# Design review: a nanobody against a Chlamydiota ferredoxin-type protein

Target, a 2Fe-2S ferredoxin-type domain-containing protein from Chlamydiota: MVKIKFHQAQKELNVSSGSEFLDIPGLPIQFGCKHGTCGTCSIRILCGMENLTKISPREGQTLKQKDLDPTHRLACQCAINGPVEIF

Starting nanobody: QVQLVESGGGLVQAGGSLRLSCAASGATSSIALFTWFRQAPGKEREFVAAVIVSNGATTYLPSVKGRFTISRDNAKNTVYLQMSSLKPEDTAVYYCGGATAYDYYTGKSKTYWGQGTQVTVSS

Backbone model:
């Protein structure tokens, strides 16, 4: 089990390693297109970025187009493989 | 390797002010995000503030916004947390954090932590 902690929402969950954020019920995240193009699911990673799936060129382009600095990820493009803390 | 050392904590009366410092040393150019967290006895660690090195953007825990200011002195590799209008509920050990930028070539990132500095606000 790995921990996800949301500091602004004051919520934490323990999930199986390899779980995709799209498949985890009850996350305080708004999802939109789910294909990494709209940016609605953007989240700021406070620590544990290395525990998320590697960023793809598509996700990277969307983050740049939305002026999101490199501490952000698109949650719909992420699976979690270790502890992560999110704002 | 990055080392983070906090200082400036202490005892202060409610309504008072303190300035915390976090001196960064080592491979500090790799740090993209500086943070302050705090932990009170018996509670989970709580995010307080963050500053992005590349553009200076800041983020605050809502309950401290307007009372606390995070800042960075580029020349000294030092991050500050200016705390004002302090309340007893701000009592905690305050930790400085530094996270490296995600390295797209290696897929690596790392977070470093200081050992903390105690802040105690008396009523």
């Amino acid at each position: 089990m790995v921990k996800i902690k949301f500091h602004q929402a004051q919520k934490e969950l323990n999930v199986s390693s390899g779980s995709e954020f799209l498949d985890i019920p009850g996350l305080p995240i708004q999802f939109g297109c789910k294909h990494g193009t709209c940016g609605t699911c953007s989240i700021r990673i406070l620590c544990g970025m290395e525990n998320l799936t590697k960023i793809s060129p598509r996700e990277g382009q969307t983050l740049k187009q939305k002026d999101l600095d490199p501490t952000h990820r698109l949650a719909c493009q992420c699976a979690i493989n270790g502890p992560v803390e999110i704002f | 390797q990055v080392q983070l050392v906090e200082s400036g904590g202490g005892l202060v009366q409610a309504g008072g002010s303190l300035r915390l410092s976090c001196a960064a040393s080592g491979a500090t150019s790799s740090i993209a995000l500086f943070t302050w967290f705090r932990q009170a006895p018996g509670k989970e660690r709580e995010f307080v503030a963050a500053v992005i090195v590349s553009n200076g953007a800041t983020t605050y825990l809502p309950s401290v916004k307007g009372r606390f200011t995070i800042s960075r002195d580029n020349a000294k590799n030092t991050v500050y947390l200016q705390m004002s209008s302090l309340k007893p509920e701000d009592t905690a050990v305050y930790y400085c954090g530094g996270a490296t930028a995600y390295d797209y070539y290696t897929g690596k990132s790392k977070t470093y932590w200081g050992q903390g500095t105690q802040v105690t606000v008396s009523s």

The site spanned target strands and loops, including a largely nonpolar patch of Leu46, Cys47, Met49, Ile55 and Phe87. The binder met it with its three variable loops (CDR1 to CDR3) and its framework. All structures and binding outcomes here came from prediction, not experiment. Numbering runs sequentially along each chain, and each candidate was made from the working design, the best one up to that point.

## 1. Position 102

Histidine in place of Tyr102 was predicted to be binding-neutral. The CDR3 tyrosine had packed on target Met49, Lys54 and Ile55 and hydrogen-bonded to the Ile55 backbone. The variant could not be placed reliably, and it was not kept.

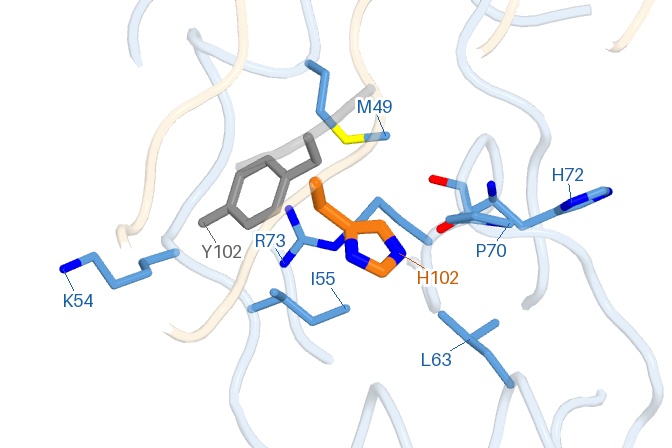
Histidine in place of Tyr102 near target Met49, Lys54 and Ile55, with the old side chain gray, the new one orange and target residues blue. Dashes in these pictures mark polar contacts in a single prediction; only those that persist from model to model count as bonds in the text.

## 2. Position 104

Predicted binding was preserved with lysine in place of Tyr104. This CDR3 ring had rested on target Ile55, whereas lysine found no lasting partner and the binder docked differently. Tyrosine stayed.

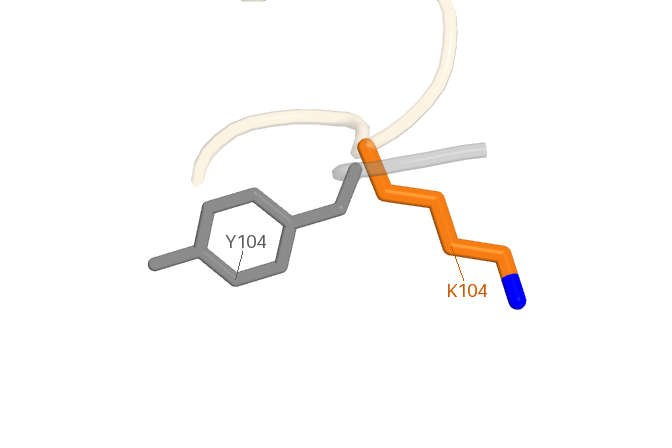
Lysine in place of Tyr104, with the old binder laid onto the new pose.

## 3. Position 33

Arginine in place of Leu33 loosened the predicted hold. The CDR1 leucine had packed on target Leu46 and Thr71, a spot that probably suited a long, charged side chain poorly. No dependable pose emerged, and leucine stayed.

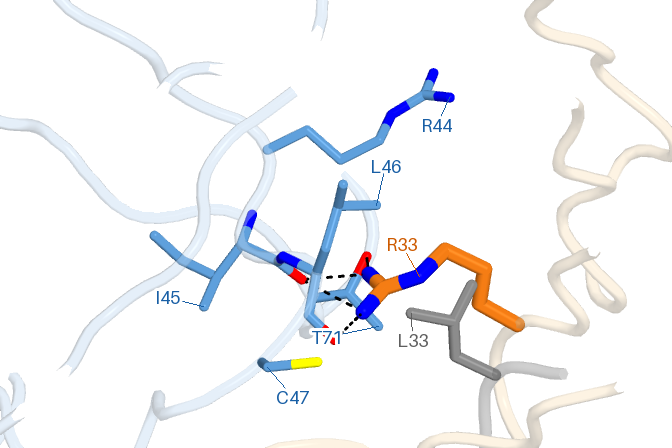
Arginine in place of Leu33 near target Arg44, Leu46 and Thr71.

## 4. Positions 102 and 106

Phenylalanine in place of Tyr102, with asparagine in place of Thr106, was predicted to disfavor binding. Phenylalanine lacks tyrosine's hydroxyl, and CDR3 Thr106 had only grazed target Lys54. With the pose uncertain, neither substitution could be singled out, and both were dropped.

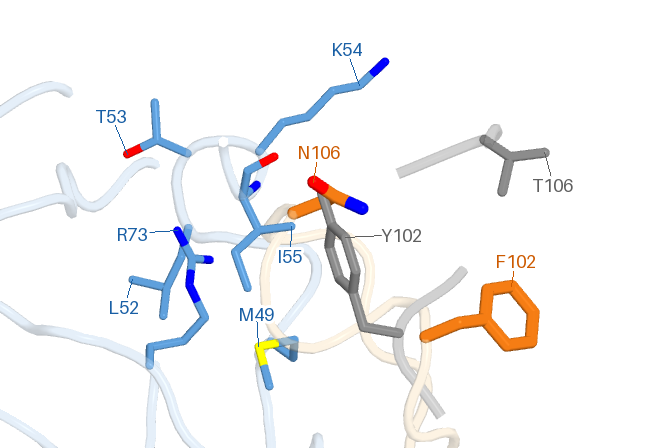
Phenylalanine in place of Tyr102 and asparagine in place of Thr106, laid onto the earlier pose near target Met49, Lys54 and Ile55.

## 5. Positions 52, 102 and 106

Modelled binding was impaired with leucine in place of Ile52, isoleucine in place of Tyr102 and histidine in place of Thr106. The set altered the CDR2 contact with target Asp69 and removed the ring from Met49 and Ile55. An unreliable pose left the cause unresolved, and none was kept.

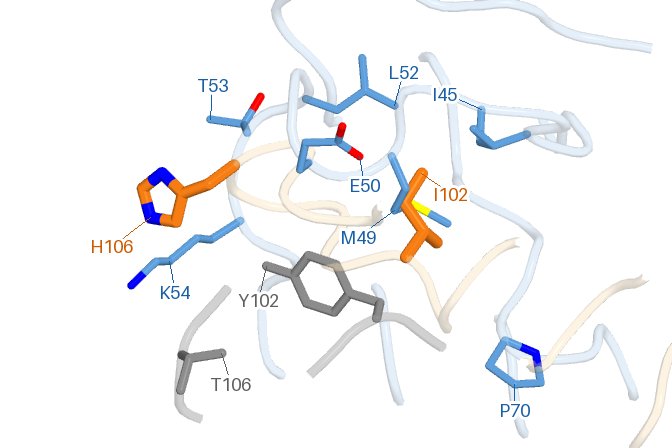
Isoleucine in place of Tyr102 and histidine in place of Thr106, laid onto the earlier pose near target Met49, Lys54 and Pro70.

## 6. Position 59

Leucine in place of Thr59 tightened the predicted hold. Threonine, in CDR2, had packed only on target Phe87, while leucine also reached Arg44. Its longer nonpolar side chain probably covered the ring and the arginine's hydrocarbon stem better. Binder Ser109 also gained a hydrogen bond to the target's Glu50 backbone. This became the working design.

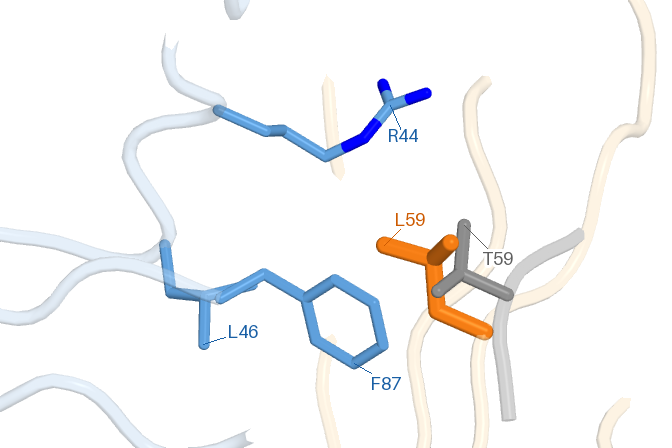
Leucine in place of Thr59 beside target Arg44, Leu46 and Phe87.

## 7. Position 101

Applied to the working design, glycine in place of Ala101 was predicted to favor binding. Alanine had packed on target Pro70, which glycine only brushed, but binder Tyr102 gained a backbone-to-backbone hydrogen bond with Pro70, and Thr106 a backbone hydrogen bond to target Lys54. Losing the methyl group may have let CDR3 settle better. Glycine was carried forward despite lost contacts with target His7, Arg44 and Cys47.

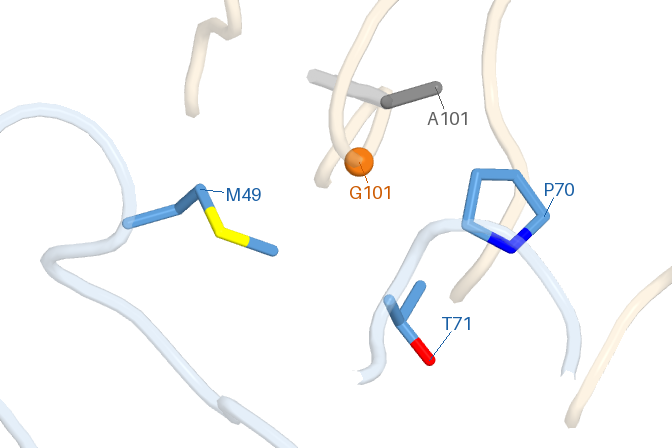
Glycine in place of Ala101 near target Met49, Pro70 and Thr71.

## 8. Positions 106 and 111

Predicted binding was severely impaired with asparagine in place of Thr106 and glycine in place of Thr111. The hydrogen bond to target Lys54 vanished and the binder docked differently, moving position 111 from near target Cys47 toward Arg44 and Asp69. Glycine may have left CDR3 too flexible, though its effect was not isolated. Both threonines stayed.

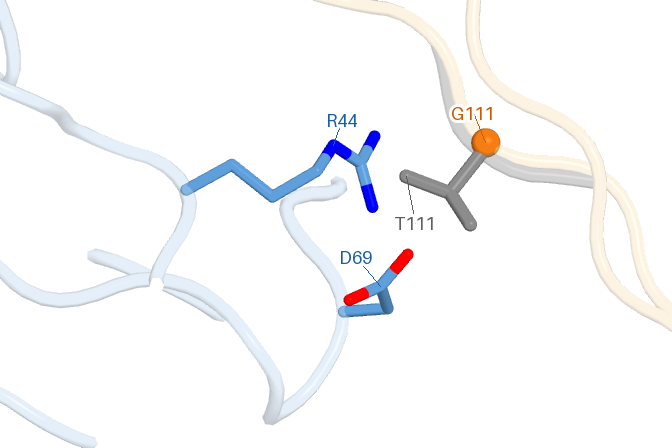
Glycine in place of Thr111 near target Arg44 and Asp69, with the old binder laid onto the new pose.

## 9. Position 59

Threonine in place of Leu59 loosened the computed hold. Both residues packed on target Phe87, but with threonine, binder Phe47 lost its own contact with that ring. The reversal again suggested a need for nonpolar bulk here, and leucine stayed.

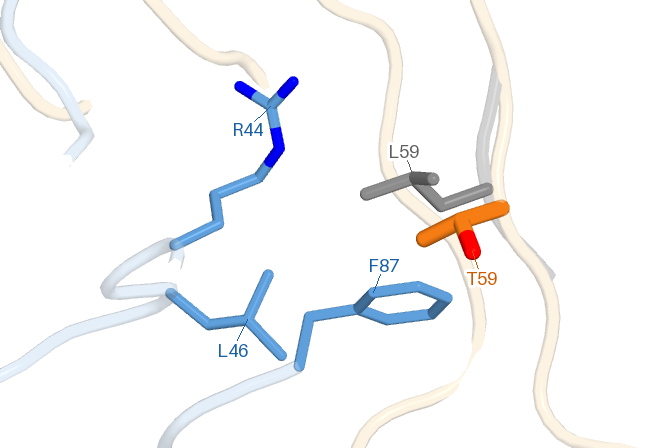
Threonine in place of Leu59 beside target Arg44, Leu46 and Phe87.

## 10. Positions 32 and 104

Histidine in place of Ala32, with isoleucine in place of Tyr104, was predicted to favor binding. In CDR1, alanine had scarcely reached target Pro70 and Thr71, whereas the histidine ring packed on both and on Asp69. Isoleucine kept the contact tyrosine now made with target Gly60 but gave up its hydrogen bond to Gln61. Both were carried forward, their separate contributions unresolved.

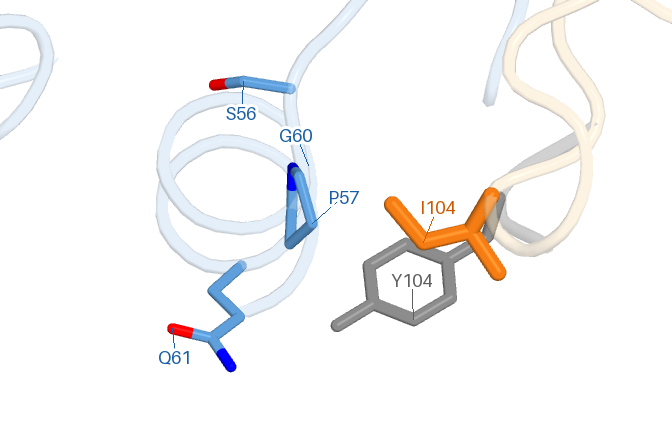
Isoleucine in place of Tyr104 near target Pro57, Gly60 and Gln61.

## 11. Position 102

Modelled binding was heavily impaired with leucine in place of Tyr102. Tyrosine had packed on target Met49, Ile55, Leu63 and Pro70, while the variant gave no trustworthy pose. In this setting the smaller side chain may have covered too little of the patch. Tyrosine stayed.

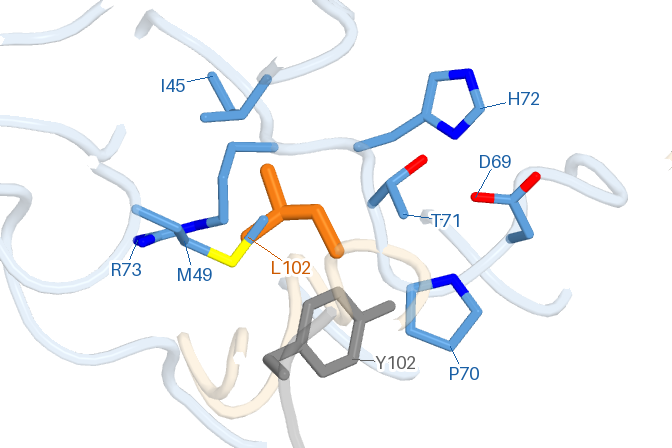
Leucine in place of Tyr102, laid onto the earlier pose near target Met49, Pro70 and Arg73.

## 12. Position 52

Leucine in place of Ile52 loosened the predicted hold. Isoleucine had packed on target Arg44 and Phe87, but leucine only skimmed Arg44 and Asp69, and binder His32 lost its contact with Asp69. The two are the same size, so the position of the branch probably mattered. Isoleucine stayed.

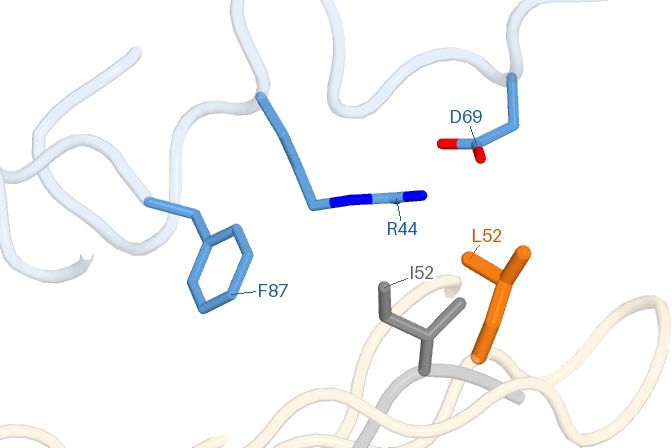
Leucine in place of Ile52 near target Arg44, Asp69 and Phe87.

## 13. Positions 52, 102 and 111

Together, valine in place of Ile52, leucine in place of Tyr102 and valine in place of Thr111 were predicted to favor binding. Leu102 kept the packing on target Met49 and Ile55 and the backbone bond with Pro70, while both valines touched the target only lightly. The pose shifted: binder Leu33 moved from target Leu46 to Arg44, Phe37 packed on Leu46, and Glu44 formed a salt bridge with target Lys5.

Leu102 alone had fared badly, so the valines apparently made it acceptable, perhaps through this shift. All three entered the working design.

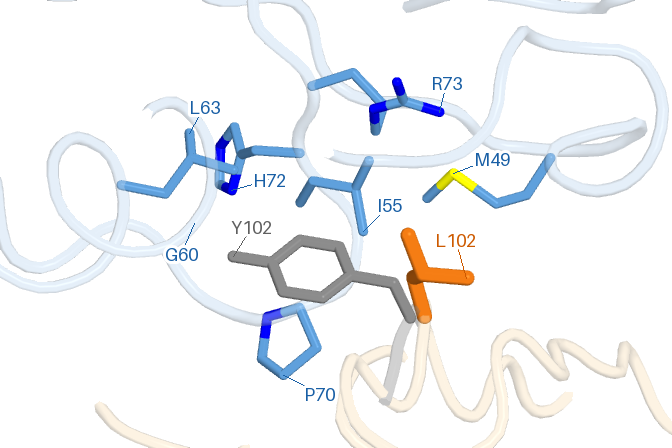
Leucine in place of Tyr102 near target Met49, Ile55, Leu63 and Pro70.

## 14. Positions 59 and 102

Predicted binding was sharply impaired with isoleucine in place of Leu59 and lysine in place of Leu102. Ile59 still packed on target Arg44 and Phe87, but Lys102 lost the contacts with Met49, Ile55 and Pro70. A charge on that nonpolar patch was the likelier cause, though it was not tested alone. Neither was kept.

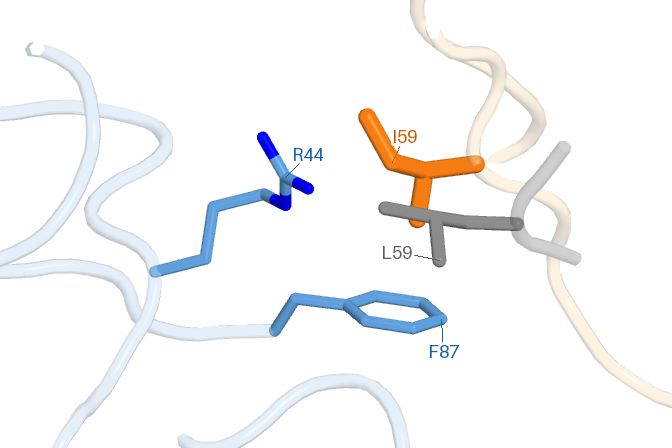
Isoleucine in place of Leu59 beside target Arg44 and Phe87.

## 15. Position 32

Alanine in place of His32 made the computed hold far looser. The ring that had packed on target Pro70 was gone, and no reliable pose remained. This lone reversal showed that the modelled interface depended on histidine, probably for its reach to that loop. It stayed.

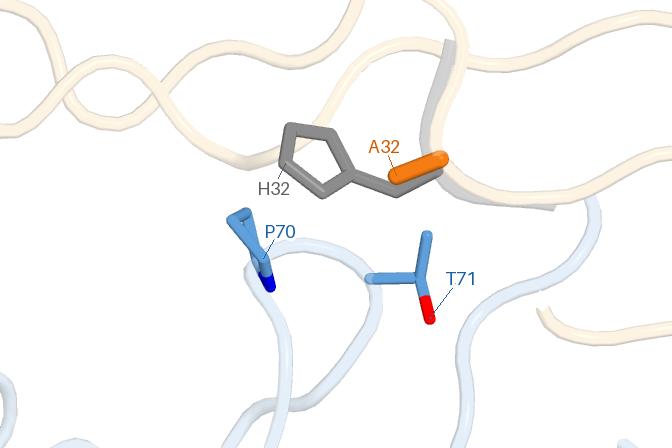
Alanine in place of His32, laid onto the earlier pose near target Pro70 and Thr71.

## 16. Positions 33 and 99

Threonine in place of Leu33, with glutamine in place of Ala99, was predicted to disfavor binding strongly. In CDR3, glutamine went beyond alanine's light touch, packing on target Thr71 and hydrogen-bonding to the Ile45 backbone. However, threonine lost leucine's packing on target Arg44, and the framework lost Phe37's contact with target Leu46 and Glu44's salt bridges to Lys3 and Lys5. The losses apparently outweighed the gains, and the pair was dropped.

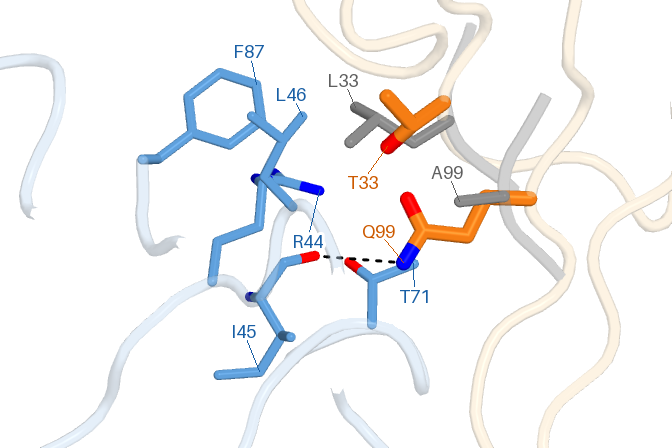
Threonine in place of Leu33 and glutamine in place of Ala99 near target Arg44, Ile45 and Thr71.

## 17. Position 28

Predicted binding was preserved with isoleucine in place of Thr28. Neither residue made lasting contact with the target from this part of CDR1, which probably explained the indifference. Threonine stayed.

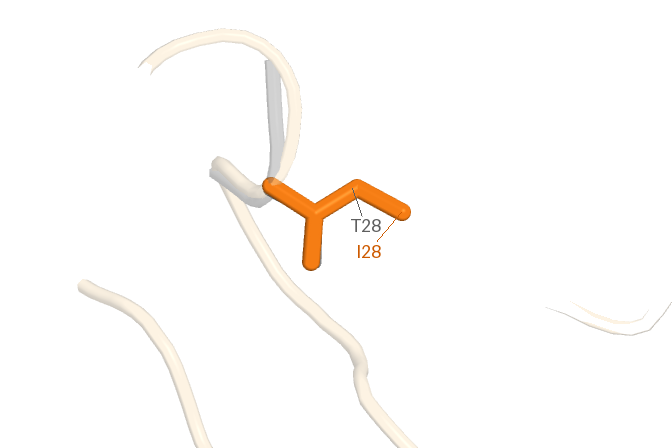
Isoleucine in place of Thr28, with no target residue close enough to draw.

## 18. Position 102

Tyrosine in place of Leu102 left the predicted hold neither tighter nor looser. The ring added packing on target Leu63 and Pro70, but the pose shifted, costing binder Phe37 its contact with target Leu46 and Glu44 its salt bridge with Lys5. Leucine stayed, although the tie suggested it had not driven the gain in candidate 13.

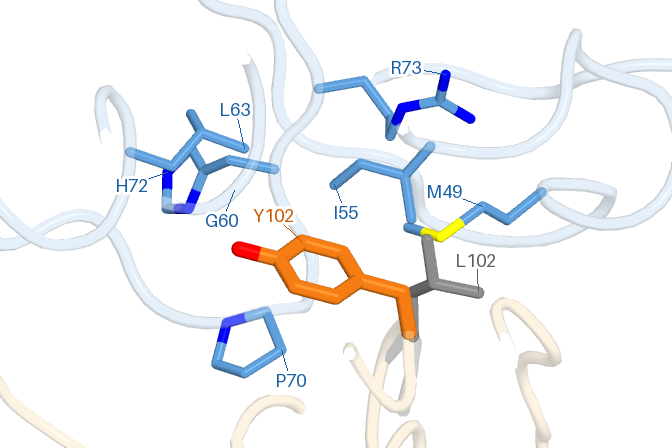
Tyrosine in place of Leu102 near target Met49, Ile55, Leu63 and Pro70.

## 19. Positions 59 and 104

Methionine in place of Leu59, with valine in place of Ile104, was predicted to be binding-neutral. Methionine still packed on target Arg44 and Phe87, and valine on Ile55, so similar nonpolar side chains seemed to serve equally well. Neither was adopted.

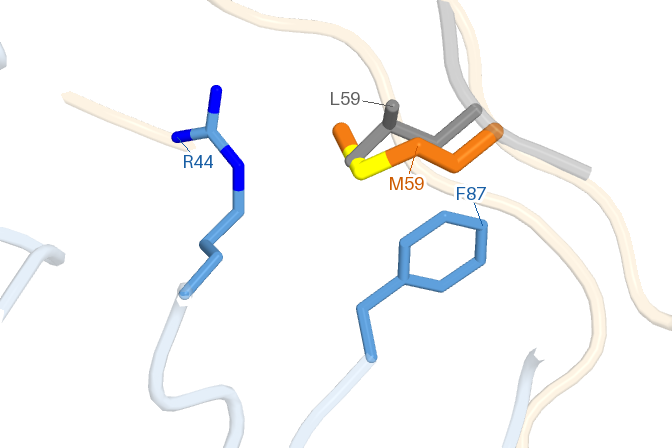
Methionine in place of Leu59 beside target Arg44 and Phe87.

## The final design

Candidate 13 was the best overall, with a confidently modelled interface and far better predicted binding than the start. It carried the substituted residues His32, Val52, Leu59, Gly101, Leu102, Ile104 and Val111.

Final sequence: QVQLVESGGGLVQAGGSLRLSCAASGATSSIHLFTWFRQAPGKEREFVAAVVVSNGATLYLPSVKGRFTISRDNAKNTVYLQMSSLKPEDTAVYYCGGATGLDIYTGKSKVYWGQGTQVTVSS

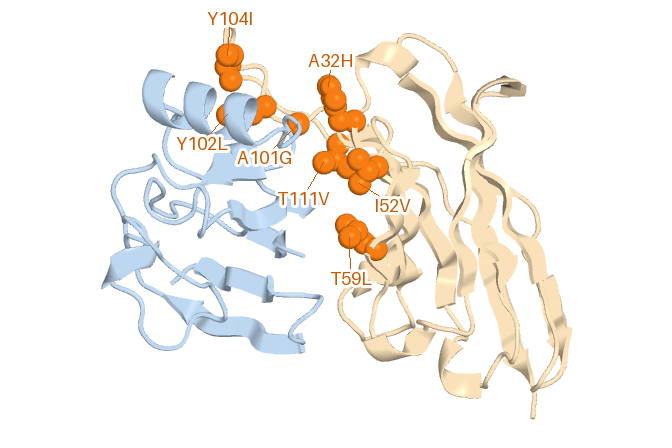
The final complex, with the target pale blue, the binder pale orange and side chains that differ from the start as orange spheres.

## What this target wants from a binder

The predictions favored mostly nonpolar packing from the loops: leucine or methionine at binder position 59 against target Arg44 and Phe87, leucine at 33, and histidine at 32 against target Pro70. In CDR3 they favored glycine at 101, then tyrosine or leucine at 102 on target Met49 and Ile55, with a backbone bond to Pro70. Leucine there was acceptable only alongside the valines at 52 and 111. Isoleucine or valine suited 104.

The framework was never varied but supplied much of the modelled interface. Binder Phe37, Phe47 and Trp113 covered target His7, Leu46, Cys47 and Phe87, while binder Glu44 paired with target Lys3 and Lys5, and binder Arg45 with target Glu85.

The predictions disfavored alanine at 32, arginine at 33, leucine at 52 and threonine at 59. Lysine at 102, threonine at 33, glutamine at 99, glycine at 111 and replacements of Thr106 appeared only in losing combinations, so they remained suspect without being individually to blame.